The binder covers a broad surface of an RNA 2',3'-cyclic phosphodiesterase from a Paracoccaceae bacterium, spanning several strands, a flanking helix and nearby loops. The binder is a helical minibinder of 66 residues. All structures and outcomes here are computed predictions for the interface, not measurements.

Target sequence: MRCFLAIALADETRAALERLQADLPLGREVPAENLHLTLAFLDDRSVAELEALHDGLEALRLPAPRIEFAGLGVFGGKRPSSLHAAVAASAELRALHARIRGLAAVAGFALPRERFHPHVTLARFSGGLTTQDEMRLARYLGRFGSASVPGFTASAVTLFRSTLGRGAPVYDPLSDYPFGPAATDGA

Starting binder: SDEELERRQYDEEKRRILETADEKSFSEFLEELEDAEAEYRRRNPRYERSERDDDFSREYREAYRQ

The predicted pose of the binder on its target:
């Protein structure tokens, strides 16, 4: 089954991102219920592999990380493929990502080497953009690229199953792995 | 339509399995989900991964690879 690990968004954060999506004049928007911060893409995994990962995740106890947004961005370089809300790669979030990859390795997963670029995908651009679409995207980013999005303290890591949908994938939450208390930093 | 009815029946069965996850082992829970999807796909052989689903999976992989 095709799976990924993610952080679900707080309601206020989802609502703010949905408002940013509503102003976007192009692309295929990610449904608001599908907005998430991906920690690891697991691809197609067997029940046995997922059970081994689940056992490791159930034992995980980390402080709840703070999620802070860092404006809007585009992946795909000269041929834009997606619009996203960038997330600050804090030490807490990097440590979580590294810990999850370690648990996946213990469970027998051969995850590719990657740089961690935490983000929330807002929309995808299939089939390439026309020059007019690129101008619309540039104007959108000029107006909204530095928009403030409410941060939040994450509550859990969630294991999701991705299944076939007609318009967008269907994400089923298989299990939640709660964080401990938030780290105190003297705020 | 028959396709809409079968999709609704699958969605309802999936919801039931998800809501009862704590009544069984994690592996039994996952096997029930796989069995429900396999039955739906057997009855609906034209139900394939959409072009949108492929683009989504590619972009996730791109985001985690440099």
């Amino acid at each position: 089954m095709r799976c990924f690990l993610a952080i679900a968004l707080a309601d206020e954060t989802r609502a703010a991102l949905e408002r940013l999506q509503a102003d976007l004049p192009l692309g295929r928007e990610v449904p608001a219920e599908n907005l998430h911060l991906t920690l690891a893409f697991l691809d197609d995994r067997s029940v046995a592999e997922l059970e081994a990962l689940h056992d490791g995740l159930e034992a995980l106890r980390l402080p709840a990380p703070r999620i802070e947004f860092a404006g809007l961005g585009v992946f795909g370089g000269k041929r834009p493929s997606s619009l996203h809300a960038a997330v600050a790669a804090s030490a807490e979030l990097r440590a979580l990502h590294a810990r999850i990859r370690g648990l996946a390795a213990v469970a027998g997963f051969a995850l590719p080497r990657e740089r961690f670029h935490p983000h929330v995908t807002l929309a995808r651009f299939s089939g390439g953009l026309t020059t007019q679409d690129e101008m619309r995207l540039a104007r959108y980013l000029g107006r909204f690229g530095s928009a403030s999005v409410p941060g939040f303290t994450a509550s859990a890591v969630t294991l999701f199953r991705s299944t076939l949908g007609r318009g967008a994938p269907v994400y089923d939450p298989l299990s939640d792995y709660p964080f401990g208390p938030a780290a105190t930093d003297g705020a | 339509s028959d396709e809409e009815l079968e999709r609704r029946q699958y969605d309802e069965e999936k919801r039931r399995i998800l809501e009862t996850a704590d009544e069984k082992s994690f592996s039994e829970f996952l096997e029930e989900l796989e069995d429900a999807e396999a039955e739906y796909r057997r009855r609906n052989p034209r139900y394939e991964r959409s072009e949108r689903d492929d683009d989504f999976s590619r972009e996730y992989r791109e985001a985690y690879r440099q």

Each mutant is built on the current lead, initially the starting binder, and is compared with it. Substitutions always refer to binder positions.

With L33E included, the binder is predicted to underperform the current lead by a wide margin. Binder L33 only grazes target M1, R161 and L174, yet the mutant has no reliable pose. A charge may be hard to accommodate in this partly nonpolar spot, or may disturb the binder's fold.

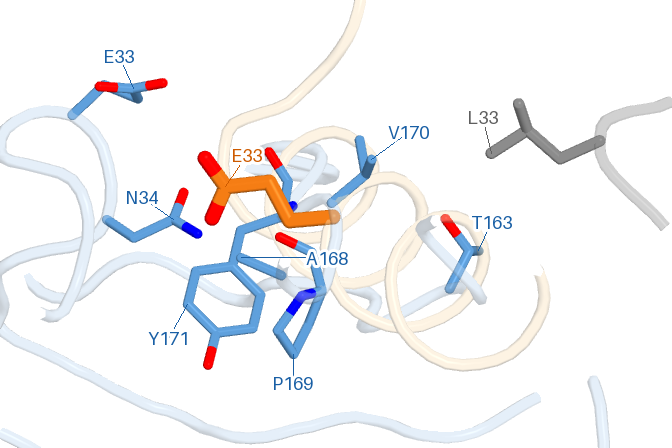
L33E laid onto the earlier pose near target T163, P169 and Y171, with the old side chain gray, the new one orange and target residues blue. In every panel, a dashed line is a polar contact in that particular model; only those that persist from model to model count as bonds in the text.

Y10F+L18F weakens predicted binding. Binder position 10 loses its faint touch on target R161. The larger F18 reaches target L174 as well as D172, but binder K14 stops leaning on D172 and binder F26 leaves target L50. The added bulk may displace its neighbors, though neither substitution is isolated.

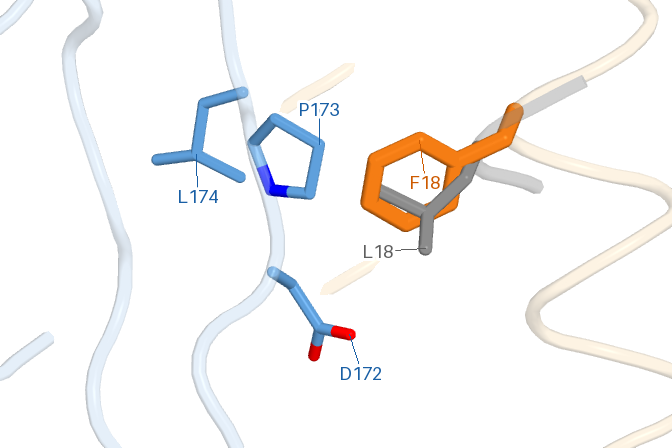
L18F beside target D172, P173 and L174.

Next comes F26N+D55N, which is expected to bind more weakly than the current lead. Binder F26 lies against target L50, E51, H54 and L159, while binder D55 hardly engages. The mutant adopts a different pose, with its N26 at target P112 and E114. Losing the ring probably removes an anchor.

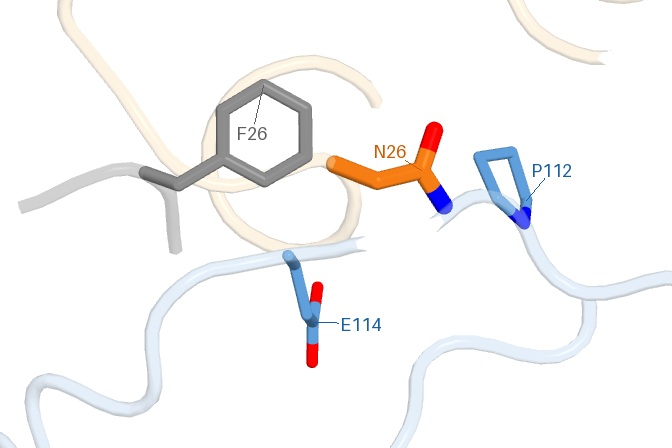
F26N near target P112 and E114, with the old binder laid onto the new pose.

The modelled complex with L30I+R52D is less tight than with the current lead. Binder I30 keeps target M1, V47 and L174 but loses L50, while binder D52 gains a salt bridge to target R28 and hydrogen bonds appear elsewhere. These contacts do not readily explain the decline.

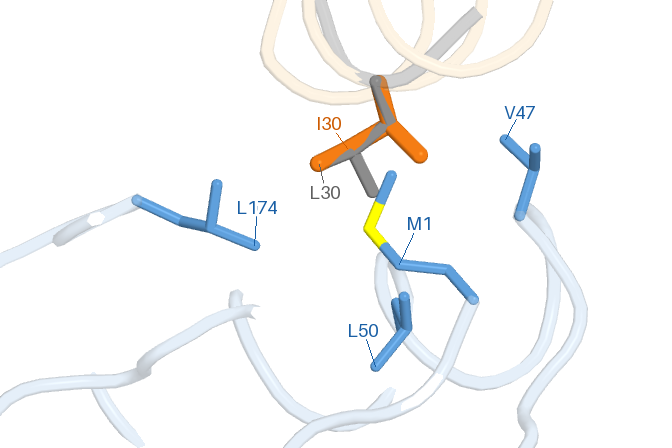
L30I among target M1, V47, L50 and L174.

A binder carrying R7K+R61D should track the current lead closely in predicted binding. Binder R7 merely brushes target L164, K7 has no lasting contact, and binder position 61 has none with either residue. Even a charge reversal can pass unnoticed when the side chain is not engaged.

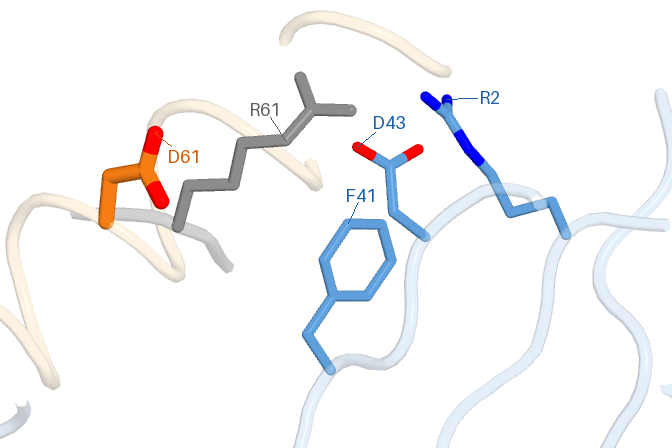
R61D with target R2, F41 and D43.

R52E+D55E leaves predicted binding about the same. Binder E52 forms a salt bridge with target R124, and binder E55 with target R28. Acids suit this basic patch, but exposed ion pairs compete with water, which may be why they bring no clear gain.

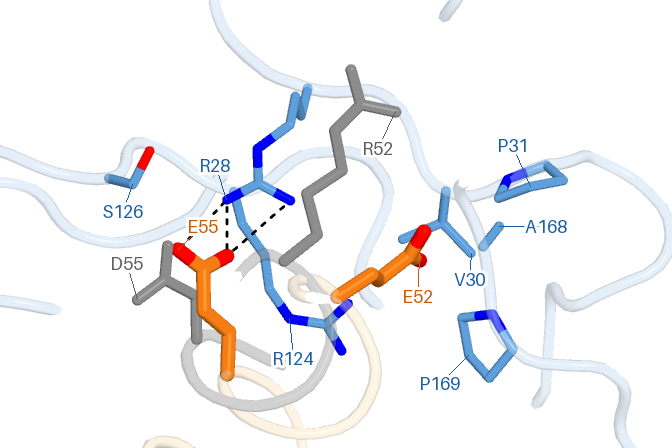
R52E+D55E near target R28, R124 and P169.

So, R49N+R52P versus the current lead: they are predicted to bind about equally. Binder N49 removes a positive charge close to target R2, and P52, like the arginine it replaces, makes no steady contact. Any relief of repulsion may be offset by binder F26 losing target L159.

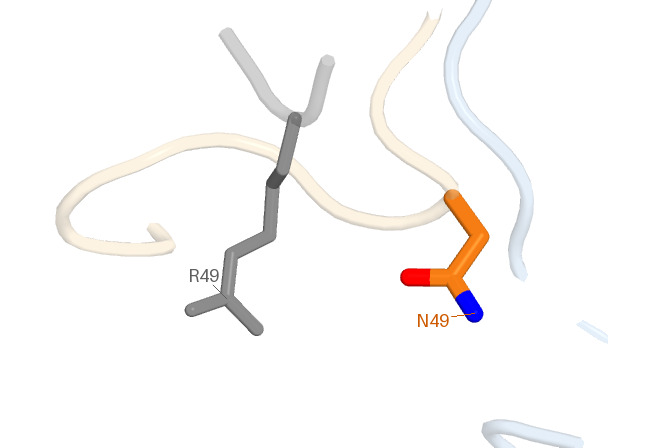
R49N, with the old binder laid onto the new pose and no target residue close enough to draw.

The complex with K14N+E31Q is predicted to be tighter, and this mutant becomes the current lead. Binder position 14 trades a salt bridge with target D172 for a hydrogen bond to target R161, while binder Q31 eases away from target V47. Binder R7 and E34 gain hydrogen bonds to the target backbone at L164 and M1, respectively, although binder E37 loses its bridge to R161. A neutral amide may sit better beside R161 than lysine does, but the credit belongs to the pair.

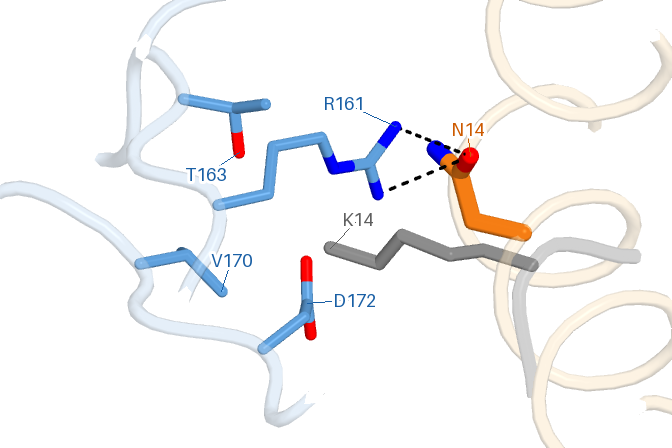
K14N near target R161, T163 and D172.

With L30V+A63Q, the binder is expected to keep pace with the current lead. The shorter binder V30 retains target V47 but gives up M1 and L50, which binder L33 and F26 respectively take over. Binder Q63 exchanges contact with target F75 for a hydrogen bond to target H119. Neighbors appear able to cover for a smaller side chain.

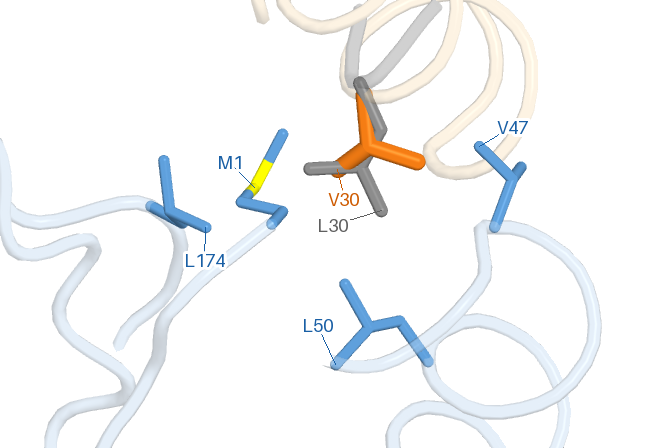
L30V among target M1, V47, L50 and L174.

E34N+E51W strengthens predicted binding and is carried forward. Binder N34 stays against target M1 and V47, though without the backbone hydrogen bond. Binder E51 had no steady partner, whereas W51 rests on target R2 and D44 and makes a backbone hydrogen bond with R2. Salt bridges also form from binder E37 to target R161 and from binder R41 to target D44. Tryptophan's broad face suits an arginine neighbor and plausibly contributes, although the substitutions arrive together.

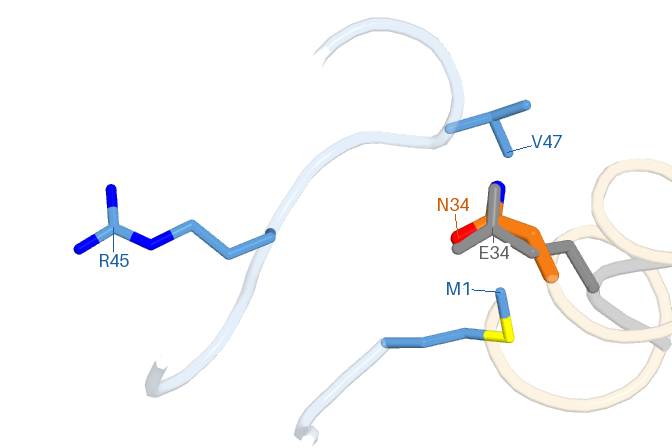
E34N beside target M1, R45 and V47.

For Y64E against the current lead, the prediction is roughly a tie. Binder Y64 hydrogen-bonds to the backbone of target F41 and touches target P112 and E114. Glutamate keeps only E114, a like charge. The contacts suggest a penalty that does not appear, perhaps because the end of the chain adjusts easily.

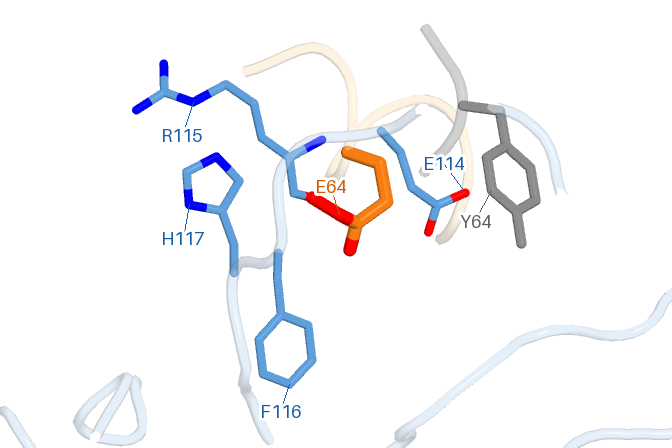
Y64E near target E114, R115 and H117, with the old binder laid onto the new pose.

The D54E complex is computed to be less tight than that of the current lead. Binder D54, in a loop, forms a salt bridge with target R2, while E54 finds no stable partner. The charge is identical, so the extra methylene probably misplaces the carboxylate. A conservative substitution can still break a precise fit.

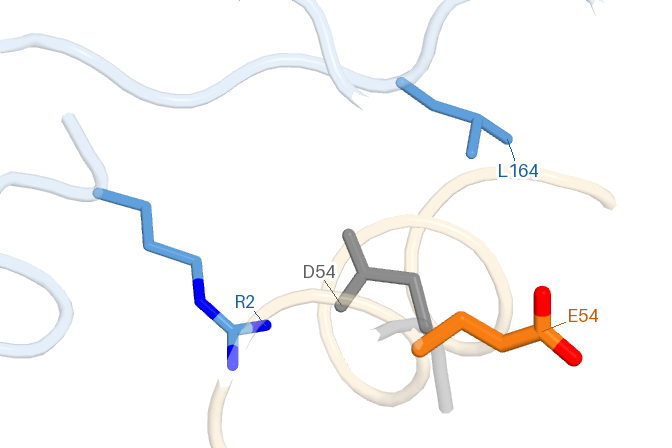
D54E near target R2 and L164.

Given L5E+W51E, the binder is predicted to fall behind the current lead. Binder position 5 stays clear of the target either way. Binder E51 keeps the backbone hydrogen bond to target R2 but no longer covers R2 and D44, and binder R41 loses its bridge to D44. This points to the tryptophan side chain as valuable, though L5E could also contribute.

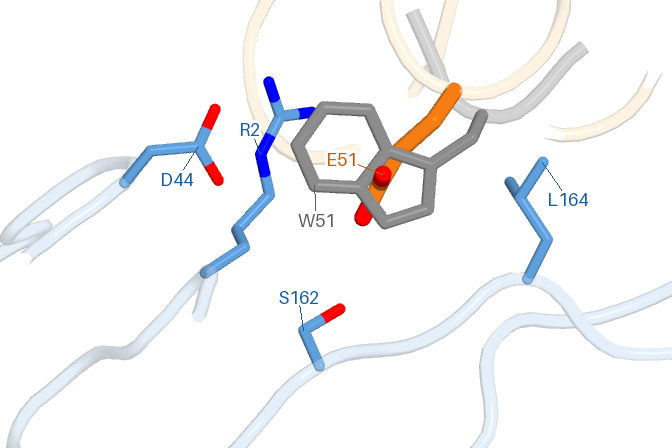
W51E near target R2, D44 and L164.

N14R+E37R greatly weakens predicted binding. Binder R14 pairs with target D172, as the original lysine did, but drops the hydrogen bond to target R161. Binder R37 loses the salt bridge to R161 and lies against target T163. That bridge was also lost with K14N+E31Q, so its absence alone is a poor explanation. More likely, the added positive charge around R161 is unfavorable.

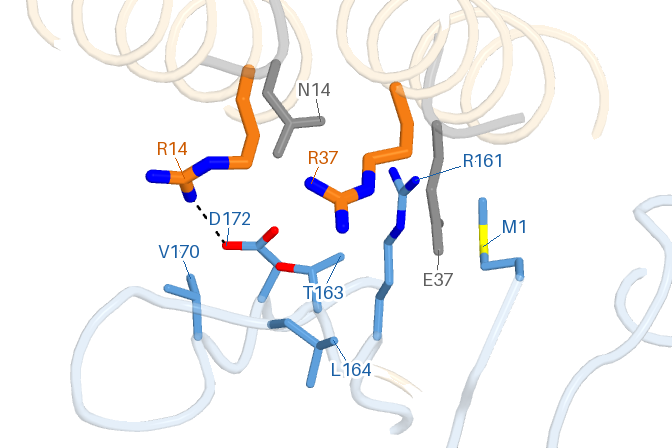
N14R+E37R around target R161, T163 and D172.

Setting F56Y+E59W against the current lead gives about the same predicted binding. Binder F56 nestles among target R2, C3, F4, F41, D43 and S162, of which Y56 keeps only F41. Binder W59 lies along target R124 in place of a salt bridge. Its large ring may compensate, but the contacts do not explain why so much loss is tolerated.

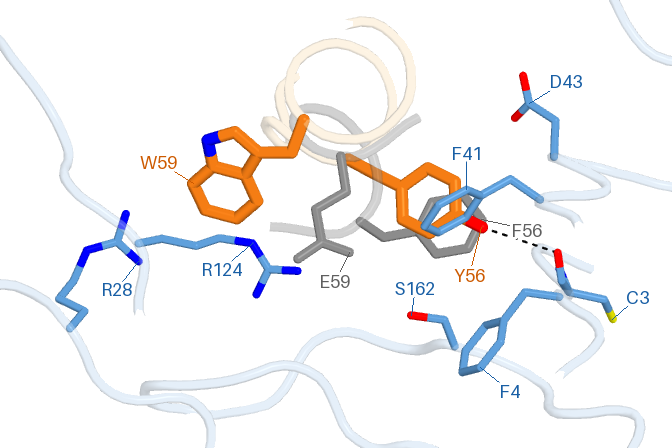
F56Y+E59W near target F4, F41, D43 and R124.

The complex with Y60R is predicted to hold more tightly, making this mutant the current lead. Like the tyrosine, binder R60 lies against target F41 and D43, and it adds a salt bridge to D43. Binder S50 and W51 also settle onto target L164. Arginine seems to suit this site because its long side chain preserves packing while its tip meets an acid.

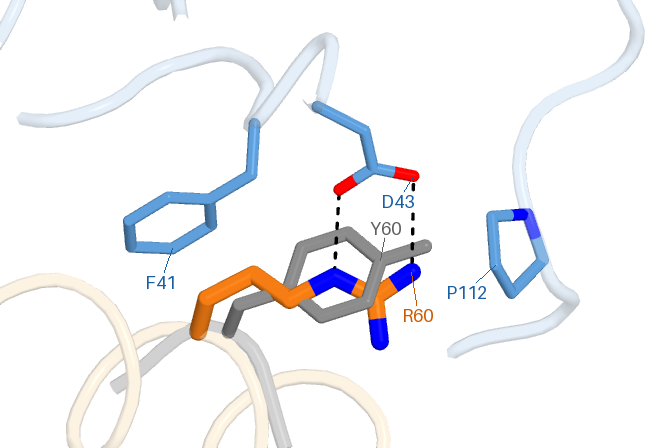
Y60R beside target F41, D43 and P112.

With Y47W+Y64N in place, the binder is expected to bind less well than the current lead. Binder W47 still touches target L164 but loses the tyrosine's hydrogen bond to that residue's backbone. Binder N64 leaves target F41 and P112, keeping E114. Since Y64E was tolerated on an earlier lead, position 47 is the likelier cause, though this is not isolated.

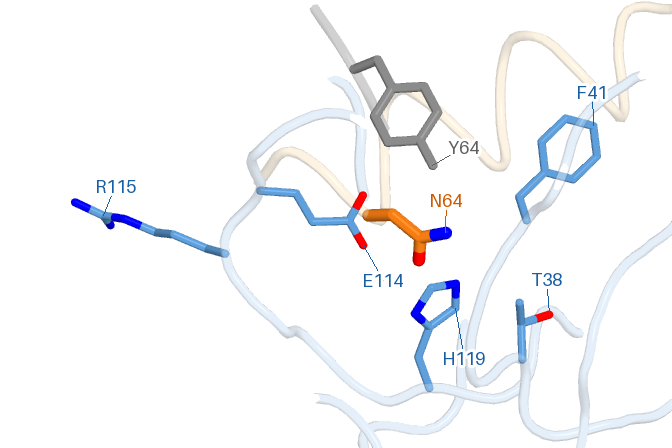
Y64N near target F41, E114 and R115, with the old binder laid onto the new pose.

L18V lowers predicted affinity. Binder L18 rests against target D172, and the shorter valine no longer reaches the target. The larger phenylalanine also appeared in a mutant predicted to be weaker, so leucine's size and shape may fit best among those tried.

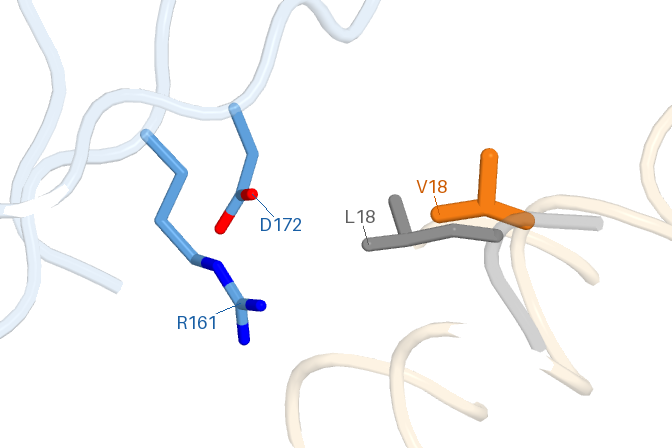
L18V near target R161 and D172.

The best design overall is the Y60R mutant, which carries K14N+E31Q+E34N+E51W+Y60R. It is predicted to bind far better than the starting binder, with a confidently modelled interface.

Final binder: SDEELERRQYDEENRRILETADEKSFSEFLQELNDAEAEYRRRNPRYERSWRDDDFSRERREAYRQ

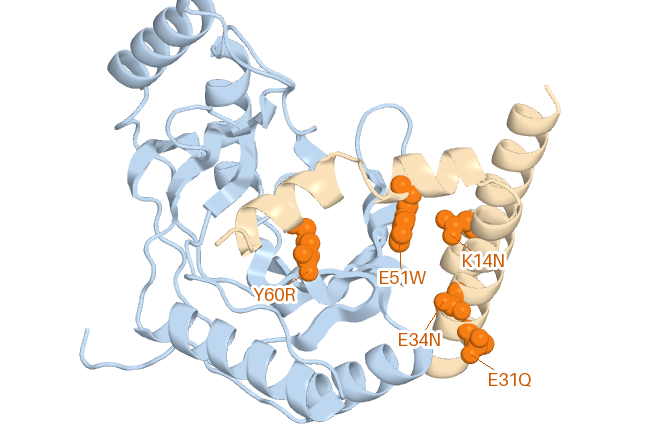
The final complex, with the target pale blue, the binder pale orange and side chains that differ from the start as orange spheres.

The predictions favor a binder that combines nonpolar cover with well-placed charges. Over target M1, V47, L50, H54 and L174, they favor an aromatic ring at binder position 26 and nonpolar side chains at 30 and 33. Binder position 18 does best with leucine against target D172. Beside target R161, the preferred arrangement is a neutral amide at binder position 14 and an acid at 37.

Around target R2, D44 and L164, the predictions favor binder W51, the short acid D54 and probably the hydroxyl of Y47. Target F41 and D43 are best met by arginine at binder position 60. Binder F56 and E59 sit in the interface but tolerate joint replacement by tyrosine and tryptophan, and binder positions 61 and 64 are forgiving.

The changes to avoid are an acid at binder position 33, arginines at both 14 and 37, a longer acid at 54, a shorter side chain at 18, and probably loss of the rings at 26 and 51. Extra salt bridges toward target R28 and R124 bring no predicted gain in these mutants.